# Substitutions in a minibinder against a Paenibacillus Tox-PL domain-containing protein

The target is a Tox-PL domain-containing protein from Paenibacillus.

Target sequence: MHEKNPETIPDQNCTLCTIAGLHIPALTPYQVFEQTGYMDGPPHDSEAISAMLVTMKMSDGSYERFATLEEAERAMLQFGDNQKFCVGYASDQDVGHMVAAQKAMGGMYYYDFQNSTHAQLPTSTGYKFYVWPIYS

Starting binder: QLERYRRALRQELDRRDFLAFLFFTPPDVVRELARDGEDRELLRRYYRRFTPRERAYAERNGFAFLARV

Here is the predicted structure of the unmutated complex.
Amino acid sequence: MHEKNPETIPDQNCTLCTIAGLHIPALTPYQVFEQTGYMDGPPHDSEAISAMLVTMKMSDGSYERFATLEEAERAMLQFGDNQKFCVGYASDQDVGHMVAAQKAMGGMYYYDFQNSTHAQLPTSTGYKFYVWPIYS
Amino acid sequence: QLERYRRALRQELDRRDFLAFLFFTPPDVVRELARDGEDRELLRRYYRRFTPRERAYAERNGFAFLARV
Repeated sequence: MHEKNPETIPDQNCTLCTIAGLHIPALTPYQVFEQTGYMDGPPHDSEAISAMLVTMKMSDGSYERFATLEEAERAMLQFGDNQKFCVGYASDQDVGHMVAAQKAMGGMYYYDFQNSTHAQLPTSTGYKFYVWPIYS
Repeated sequence: QLERYRRALRQELDRRDFLAFLFFTPPDVVRELARDGEDRELLRRYYRRFTPRERAYAERNGFAFLARV
């Protein structure tokens, strides 16, 4: 049973949703919460996110931080085709969000597992982007 | 479980959005969605808009059945 706090409801937590959706086999956000204990934290809390991914056996926890979407995409495009990532982004004025990403057909494709929709990432100044490669 | 994917499918998806949906949805889930007549019509409409390159990619990733939806 979950506490009645927006940040404690797994289906409304972008990090839990993204990790759950990228897991093989797919999990619910609740299952990720049960295994990691992660209830709070913004998508730029990179230490916590790395720990979650290690716990879920989806990553070694390594990530890179980029000052622009263009730089993040350039780095992701150097991976092999079908490589998947967690991508978190935030700014001083935006608590931020996390989405799934995949390199395919020479480009990057994003998906927002929290909202069940294609994601568009910000190109405005001030955002930082955090990228975790996910094991296949 | 299925309802999250049904909600995604029933948004207005352009080709790029539908590709992303397929990249992040297991093929067996898409097969299950195709049992519903409304979802099947959406899948058919979206898939018909793919370029040959997009179709080839989808087929390599377990979605060849969409050609017959």

Every structure and binding effect here is a prediction model's presumably sensible guess, and nothing has been measured.

## Round 1: L19→I + R53→E

With L19→I + R53→E, computed binding goes down, so the starting design remains the current lead. In binder helix 2, L19 lies against target M105 and Y109, while isoleucine reaches only Y109. In helix 5, R53 hydrogen-bonds to the target's M105 backbone. Glutamate still touches M105 but loses that bond, plausibly because it cannot donate to a carbonyl. Binder Y57 also lets go of target N82, A104 and M105.

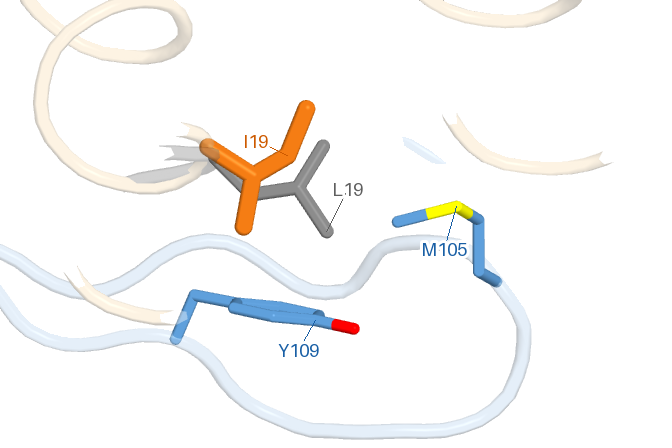
L19→I, with the old side chain in gray, the new one in orange, and target M105 and Y109 in blue. In every panel, a dashed line is a polar contact in that particular model; only those that persist from model to model count as bonds in the text.

## Round 2: Q11→Y + F23→L

Q11→Y + F23→L is predicted to boost binding, and both substitutions enter the current lead. The binder's loop residue Q11 hydrogen-bonds to target T117 and the S116 backbone. Tyrosine bonds to the N115 backbone instead, while still resting against T117.

In helix 2, leucine keeps phenylalanine's target partners, Q102, A104 and Y109. Binder A20 gains contact with target Y109, and binder F24 loses target K84. The smaller leucine may let the helix settle closer, though this round cannot separate the two substitutions.

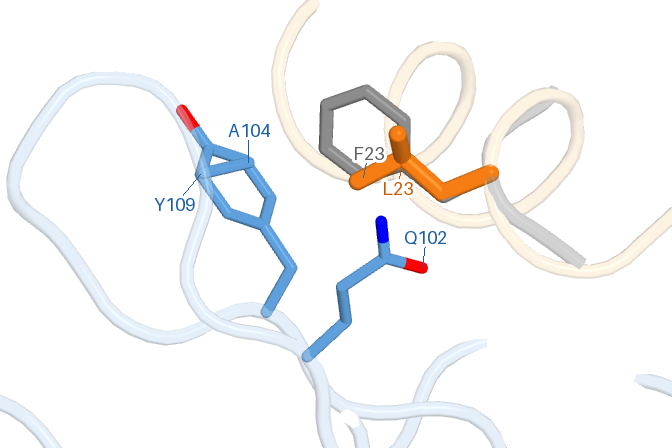
F23→L beside target Q102, A104 and Y109.

## Round 3: D17→S + F24→N

D17→S + F24→N scores far below the current lead. Both sites are in binder helix 2, where D17 touches target H118 and F24 nestles among target L22, A100, A101, Q102, Y111 and F113. The variant cannot be placed reliably, so its contacts are unknown. A small polar amide is probably a poor match for that largely hydrophobic patch, although the serine may contribute too.

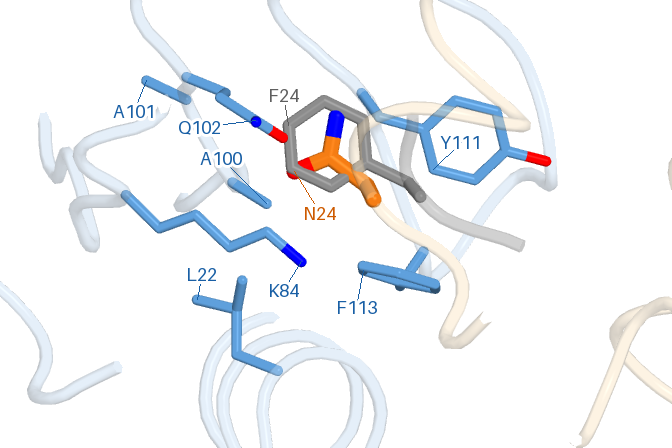
F24→N among target L22, K84, A100, A101, Q102, Y111 and F113.

## Round 4: F24→A + E54→K

Computed binding drops sharply with F24→A + E54→K. Alanine removes the ring that fills the hydrophobic patch, and lysine reverses the charge of a helix 5 residue lying against target M105. Again no dependable binding mode emerges. The missing ring is the likelier cause, given how much of the target it covers, but it is not isolated here.

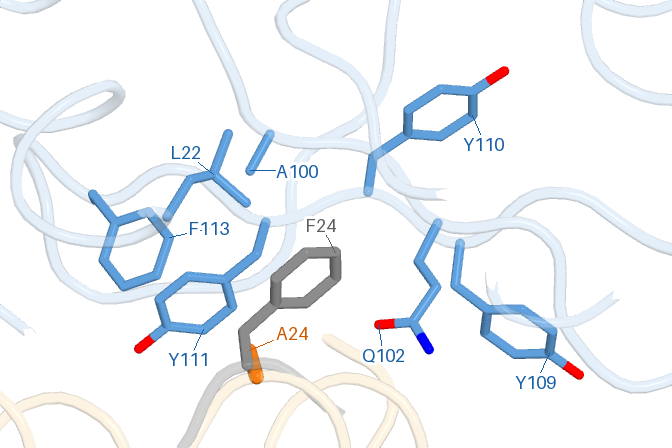
F24→A, overlaid on the earlier design's pose, near target L22, A100, Q102, Y111 and F113.

## Round 5: A8→I + L13→M

The A8→I + L13→M variant is expected to be a much weaker binder. In helix 1, isoleucine touches target S116 just as alanine does. In the following loop, methionine gives up L13's faint contact with target H118. Binder R4 also loses its hydrogen bond to the target's F113 backbone, and binder Y11 comes off target T117. One reading is that the bulky, branched isoleucine pushes helix 1 out of position.

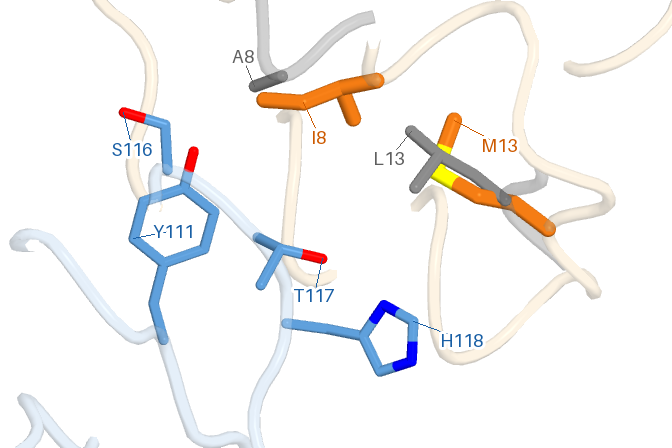
A8→I + L13→M with target Y111, S116, T117 and H118.

## Round 6: A8→G + L13→Y

A8→G + L13→Y leaves computed binding about level, and neither substitution is kept. Glycine trades alanine's contact with target S116 for a light brush against Y111 and S116. The tyrosine skims target Y111, S116, T117 and H118 without settling on any, and binder Y57 gains a hydrogen bond to target D81. Both substitutions could be neutral, or their effects could cancel.

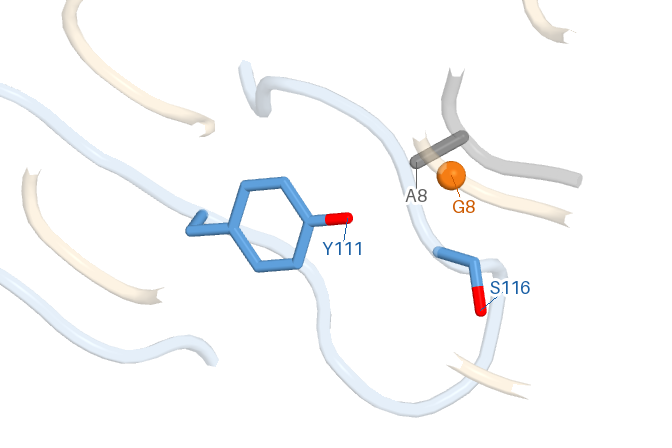
A8→G next to target Y111 and S116.

## Round 7: L23→F

The reversion L23→F is predicted to diminish binding greatly. Leucine sits against target Q102, A104 and Y109, whereas the phenylalanine variant has no trustworthy docked arrangement.

With binder Y11 present, then, leucine is clearly favored, and Q11→Y alone does not account for round 2. Yet the starting design docks with F23 and Q11, so the ring is not simply too large. Its effect seems to depend on position 11, in a way the contacts do not explain.

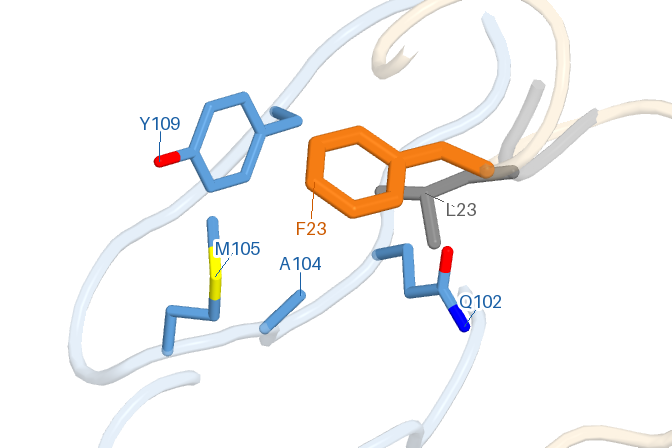
L23→F alongside target Q102, A104, M105 and Y109.

## Round 8: L13→I + R16→Q

L13→I + R16→Q scores below the current lead. R16, in binder helix 2, hydrogen-bonds to the target's M108 backbone and lies along Y109. Neither the glutamine nor the new loop isoleucine holds a lasting contact, and glutamine probably lacks arginine's reach.

The binder also loses the contacts from its R4, Y11 and A20 to target F113, T117 and Y109, respectively. A new contact between binder F24 and target Y109 evidently does not compensate.

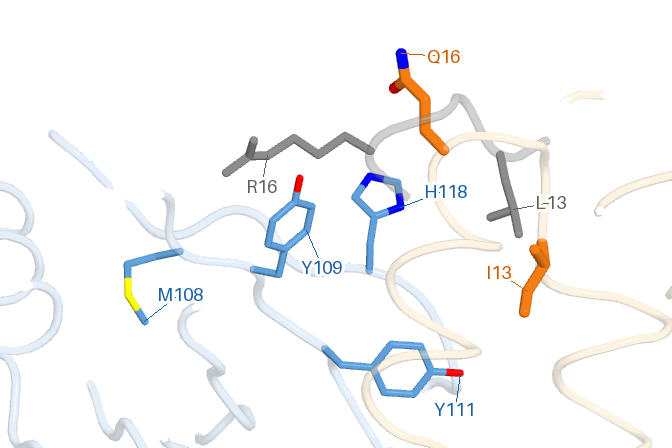
L13→I + R16→Q near target M108, Y109, Y111 and H118.

## Round 9: Q1→Y + E54→R

Q1→Y + E54→R sends computed binding far down. At the binder's N-terminus, Q1 grazes target A26 and L27, and tyrosine adds only an equally faint touch on T28. Arginine at binder position 54 retains the contact with target M105. The visible losses are in helix 2, where binder R16 leaves target M108 and Y109, and binder A20 also leaves Y109. This suggests an indirect shift, which either substitution could cause.

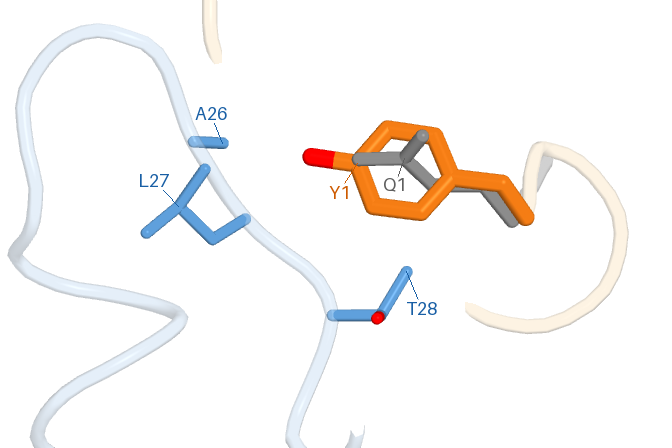
Q1→Y beside target A26, L27 and T28.

## Round 10: A8→G

On its own, A8→G scores above the current lead and is carried forward. Glycine only brushes target Y111 and S116, but the neighboring binder residue R7 now rests against S116. Removing the methyl group may let helix 1 sit more snugly against this target loop, enough to outweigh glycine's usual cost in a helix. In hindsight, L13→Y probably cancels this benefit in round 6.

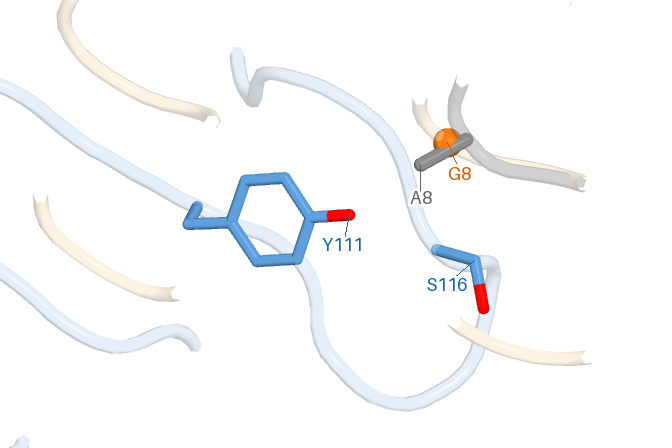
A8→G with target Y111 and S116.

## Round 11: P26→Y

P26→Y is expected to make a far weaker binder. The proline, in the loop after binder helix 2, makes only glancing contact with target A26, and the tyrosine variant cannot be docked with any certainty. So slight a contact does not explain the drop. Proline may hold the loop in shape near binder F24, or there may be no room for a large ring.

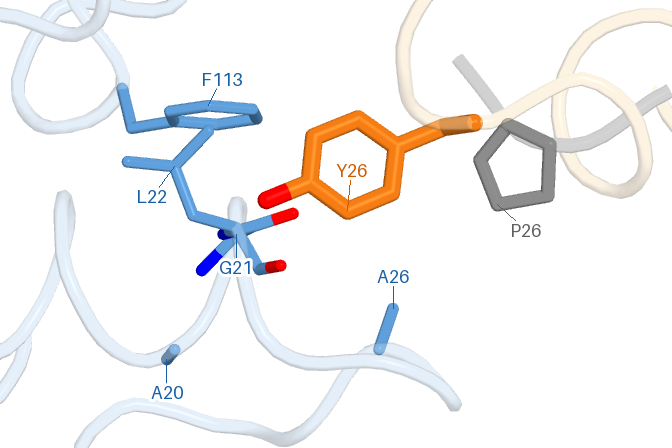
P26→Y, overlaid on the earlier design's pose, near target A20, G21, L22, A26 and F113.

## Round 12: F24→S

Computed binding falls steeply with F24→S. Phenylalanine spans target L22, A100, A101, Q102, Y111 and F113, and with serine the model finds no reliable complex. This time the position is isolated: replacing the ring with a small polar group is enough to undo the predicted interface. That supports F24 as a hydrophobic anchor, and its loss as the main problem in rounds 3 and 4.

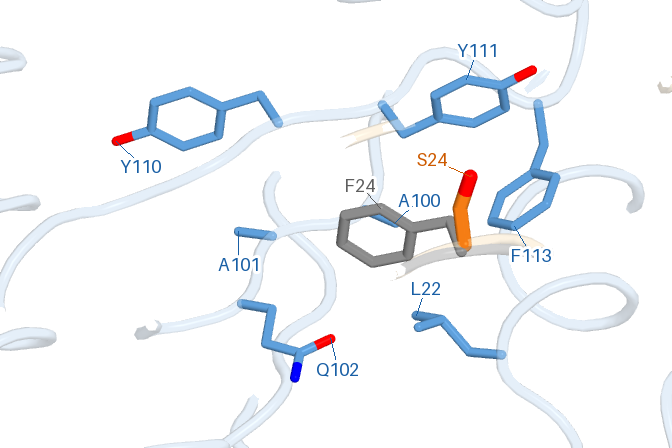
F24→S, superimposed on the earlier design's pose, among target L22, A100, A101, Q102, Y111 and F113.

## Round 13: Q1→Y

Taken alone, Q1→Y scores far below the current lead. Glutamine lightly touches target L27 and T28, while tyrosine keeps no steady partner. The contacts do not account for such a large effect. The result does show that tyrosine can be harmful by itself, so round 9 is weak evidence against E54→R.

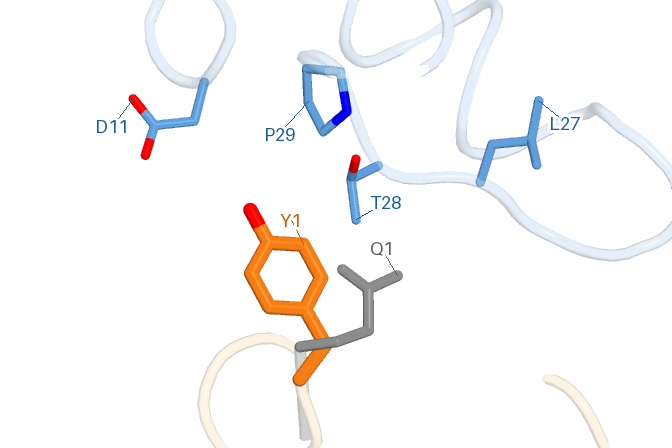
Q1→Y with target D11, L27, T28 and P29.

## Round 14: F24→Q + Y57→H

F24→Q + Y57→H is predicted to diminish binding severely. Glutamine puts another polar group at the anchor position. In helix 5, Y57 hydrogen-bonds to target N82 and covers A104 and M105, a span the shorter histidine might not manage. The variant's placement is too uncertain to tell. Losing F24 could explain the whole drop, so little can be concluded about histidine.

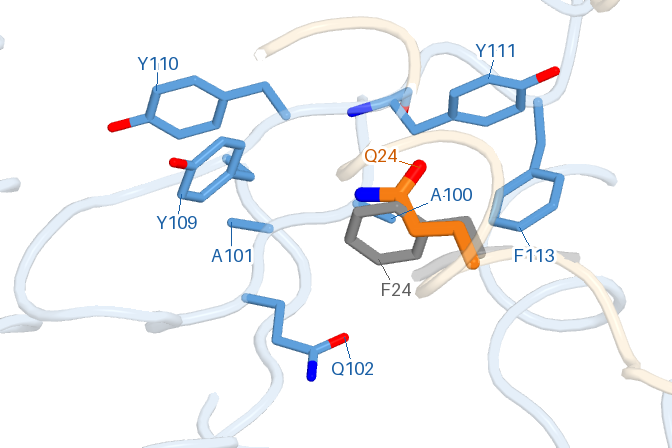
F24→Q, overlaid on the earlier design's pose, near target A100, A101, Q102, Y111 and F113.

## Round 15: G8→E

With G8→E, computed binding goes down by a wide margin. Unlike glycine, glutamate engages target T117 and H118, lying against both and hydrogen-bonding to both, including the H118 backbone. However, binder R4 loses its hydrogen bonds to target F113 and S116, and binder R7 comes off S116.

As with isoleucine, a larger side chain here appears to displace helix 1. New hydrogen bonds at one site can be a poor trade if its neighbors lose theirs.

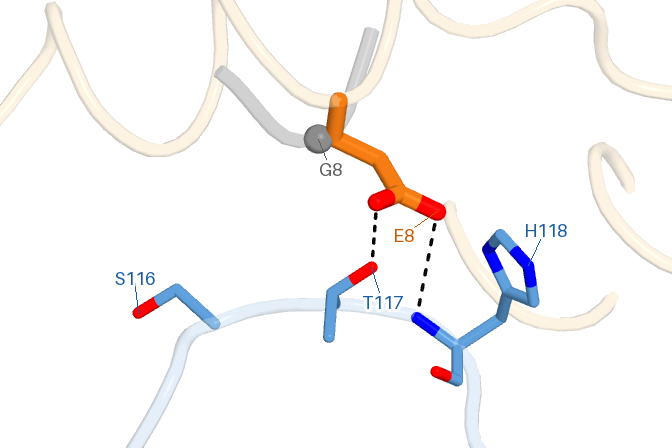
G8→E, with the old binder overlaid on the new pose, beside target S116, T117 and H118.

## Round 16: Q1→R

The Q1→R variant is expected to be a weaker binder. Arginine loses glutamine's faint contact with target L27 and T28 and finds no stable replacement. The penalty is milder than with tyrosine. A modest, neutral amide may suit this edge of the interface better than either larger residue, but the contacts offer little evidence.

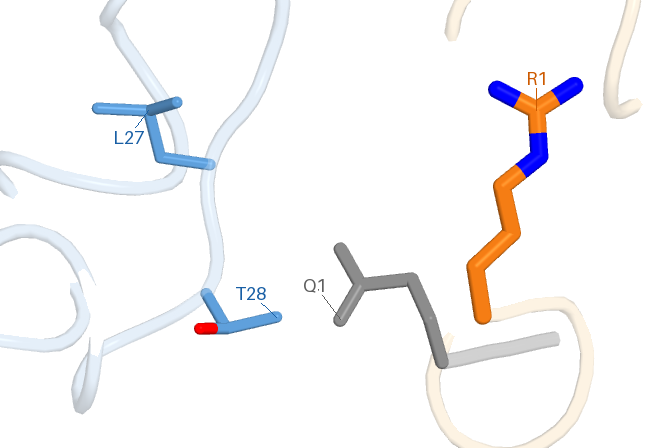
Q1→R next to target L27 and T28.

## Round 17: F21→W + N61→Q

Computed binding goes up with F21→W + N61→Q, and this variant becomes the current lead. In helix 2, F21 only just reaches target Y111, whereas tryptophan's larger ring lies against it. In helix 5, N61 has no regular partner, but glutamine, one methylene longer, hydrogen-bonds to target N82.

Binder Y57 also gains a hydrogen bond to target Q102, while binder L23 loses target A104. Both substitutions seem to close a gap while keeping similar chemistry, though their separate contributions are unknown.

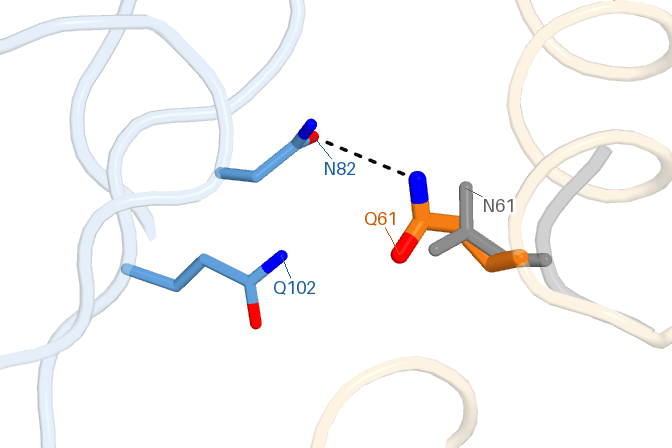
N61→Q with target N82 and Q102.

## The final design

The best design overall is the round 17 variant, which carries A8→G + Q11→Y + F21→W + F23→L + N61→Q. Its computed binding is far above that of the start, and the model is confident about its interface.

Final binder: QLERYRRGLRYELDRRDFLAWLLFTPPDVVRELARDGEDRELLRRYYRRFTPRERAYAERQGFAFLARV

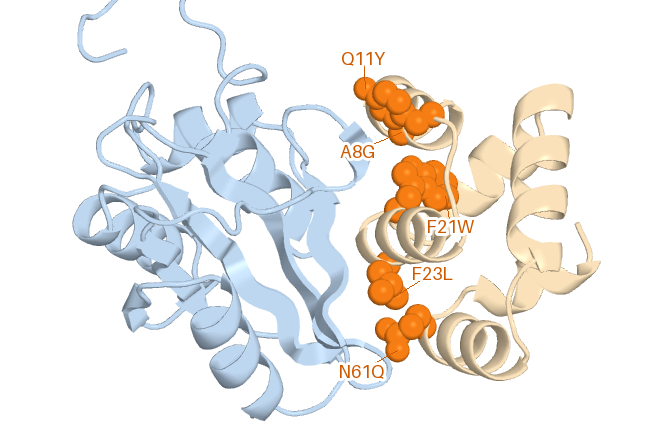
The whole final complex, with the target in pale blue, the binder in pale orange, and side chains that differ from the start as orange spheres.

## What this target wants from a binder

The predictions favor a hydrophobic center on binder helix 2, anchored by F24 among target L22, A100, A101, Q102, Y111 and F113. Beside it they prefer leucine to phenylalanine at binder position 23, at least with Y11 present. Binder L19 and A20 cover target Y109, and binder W21, favored together with Q61, reaches target Y111.

Around that center, the favored design uses long hydrogen-bond donors. Binder R4, Y11, R16 and R53 bond to the target backbone at F113, N115, M108 and M105, respectively, while binder Y57 and Q61 bond to target N82. Much of the support for these comes from contacts and paired substitutions, so their individual worth is less certain. At binder position 8, glycine does best, apparently by letting R4 and R7 stay close to target S116.

The predictions argue against small or polar residues at binder position 24, bulk at position 8, tyrosine in place of P26, and tyrosine or arginine in place of Q1. Those last two positions hardly touch the target in the designs where they are changed, so a sparse set of contacts does not mean a residue is free to vary.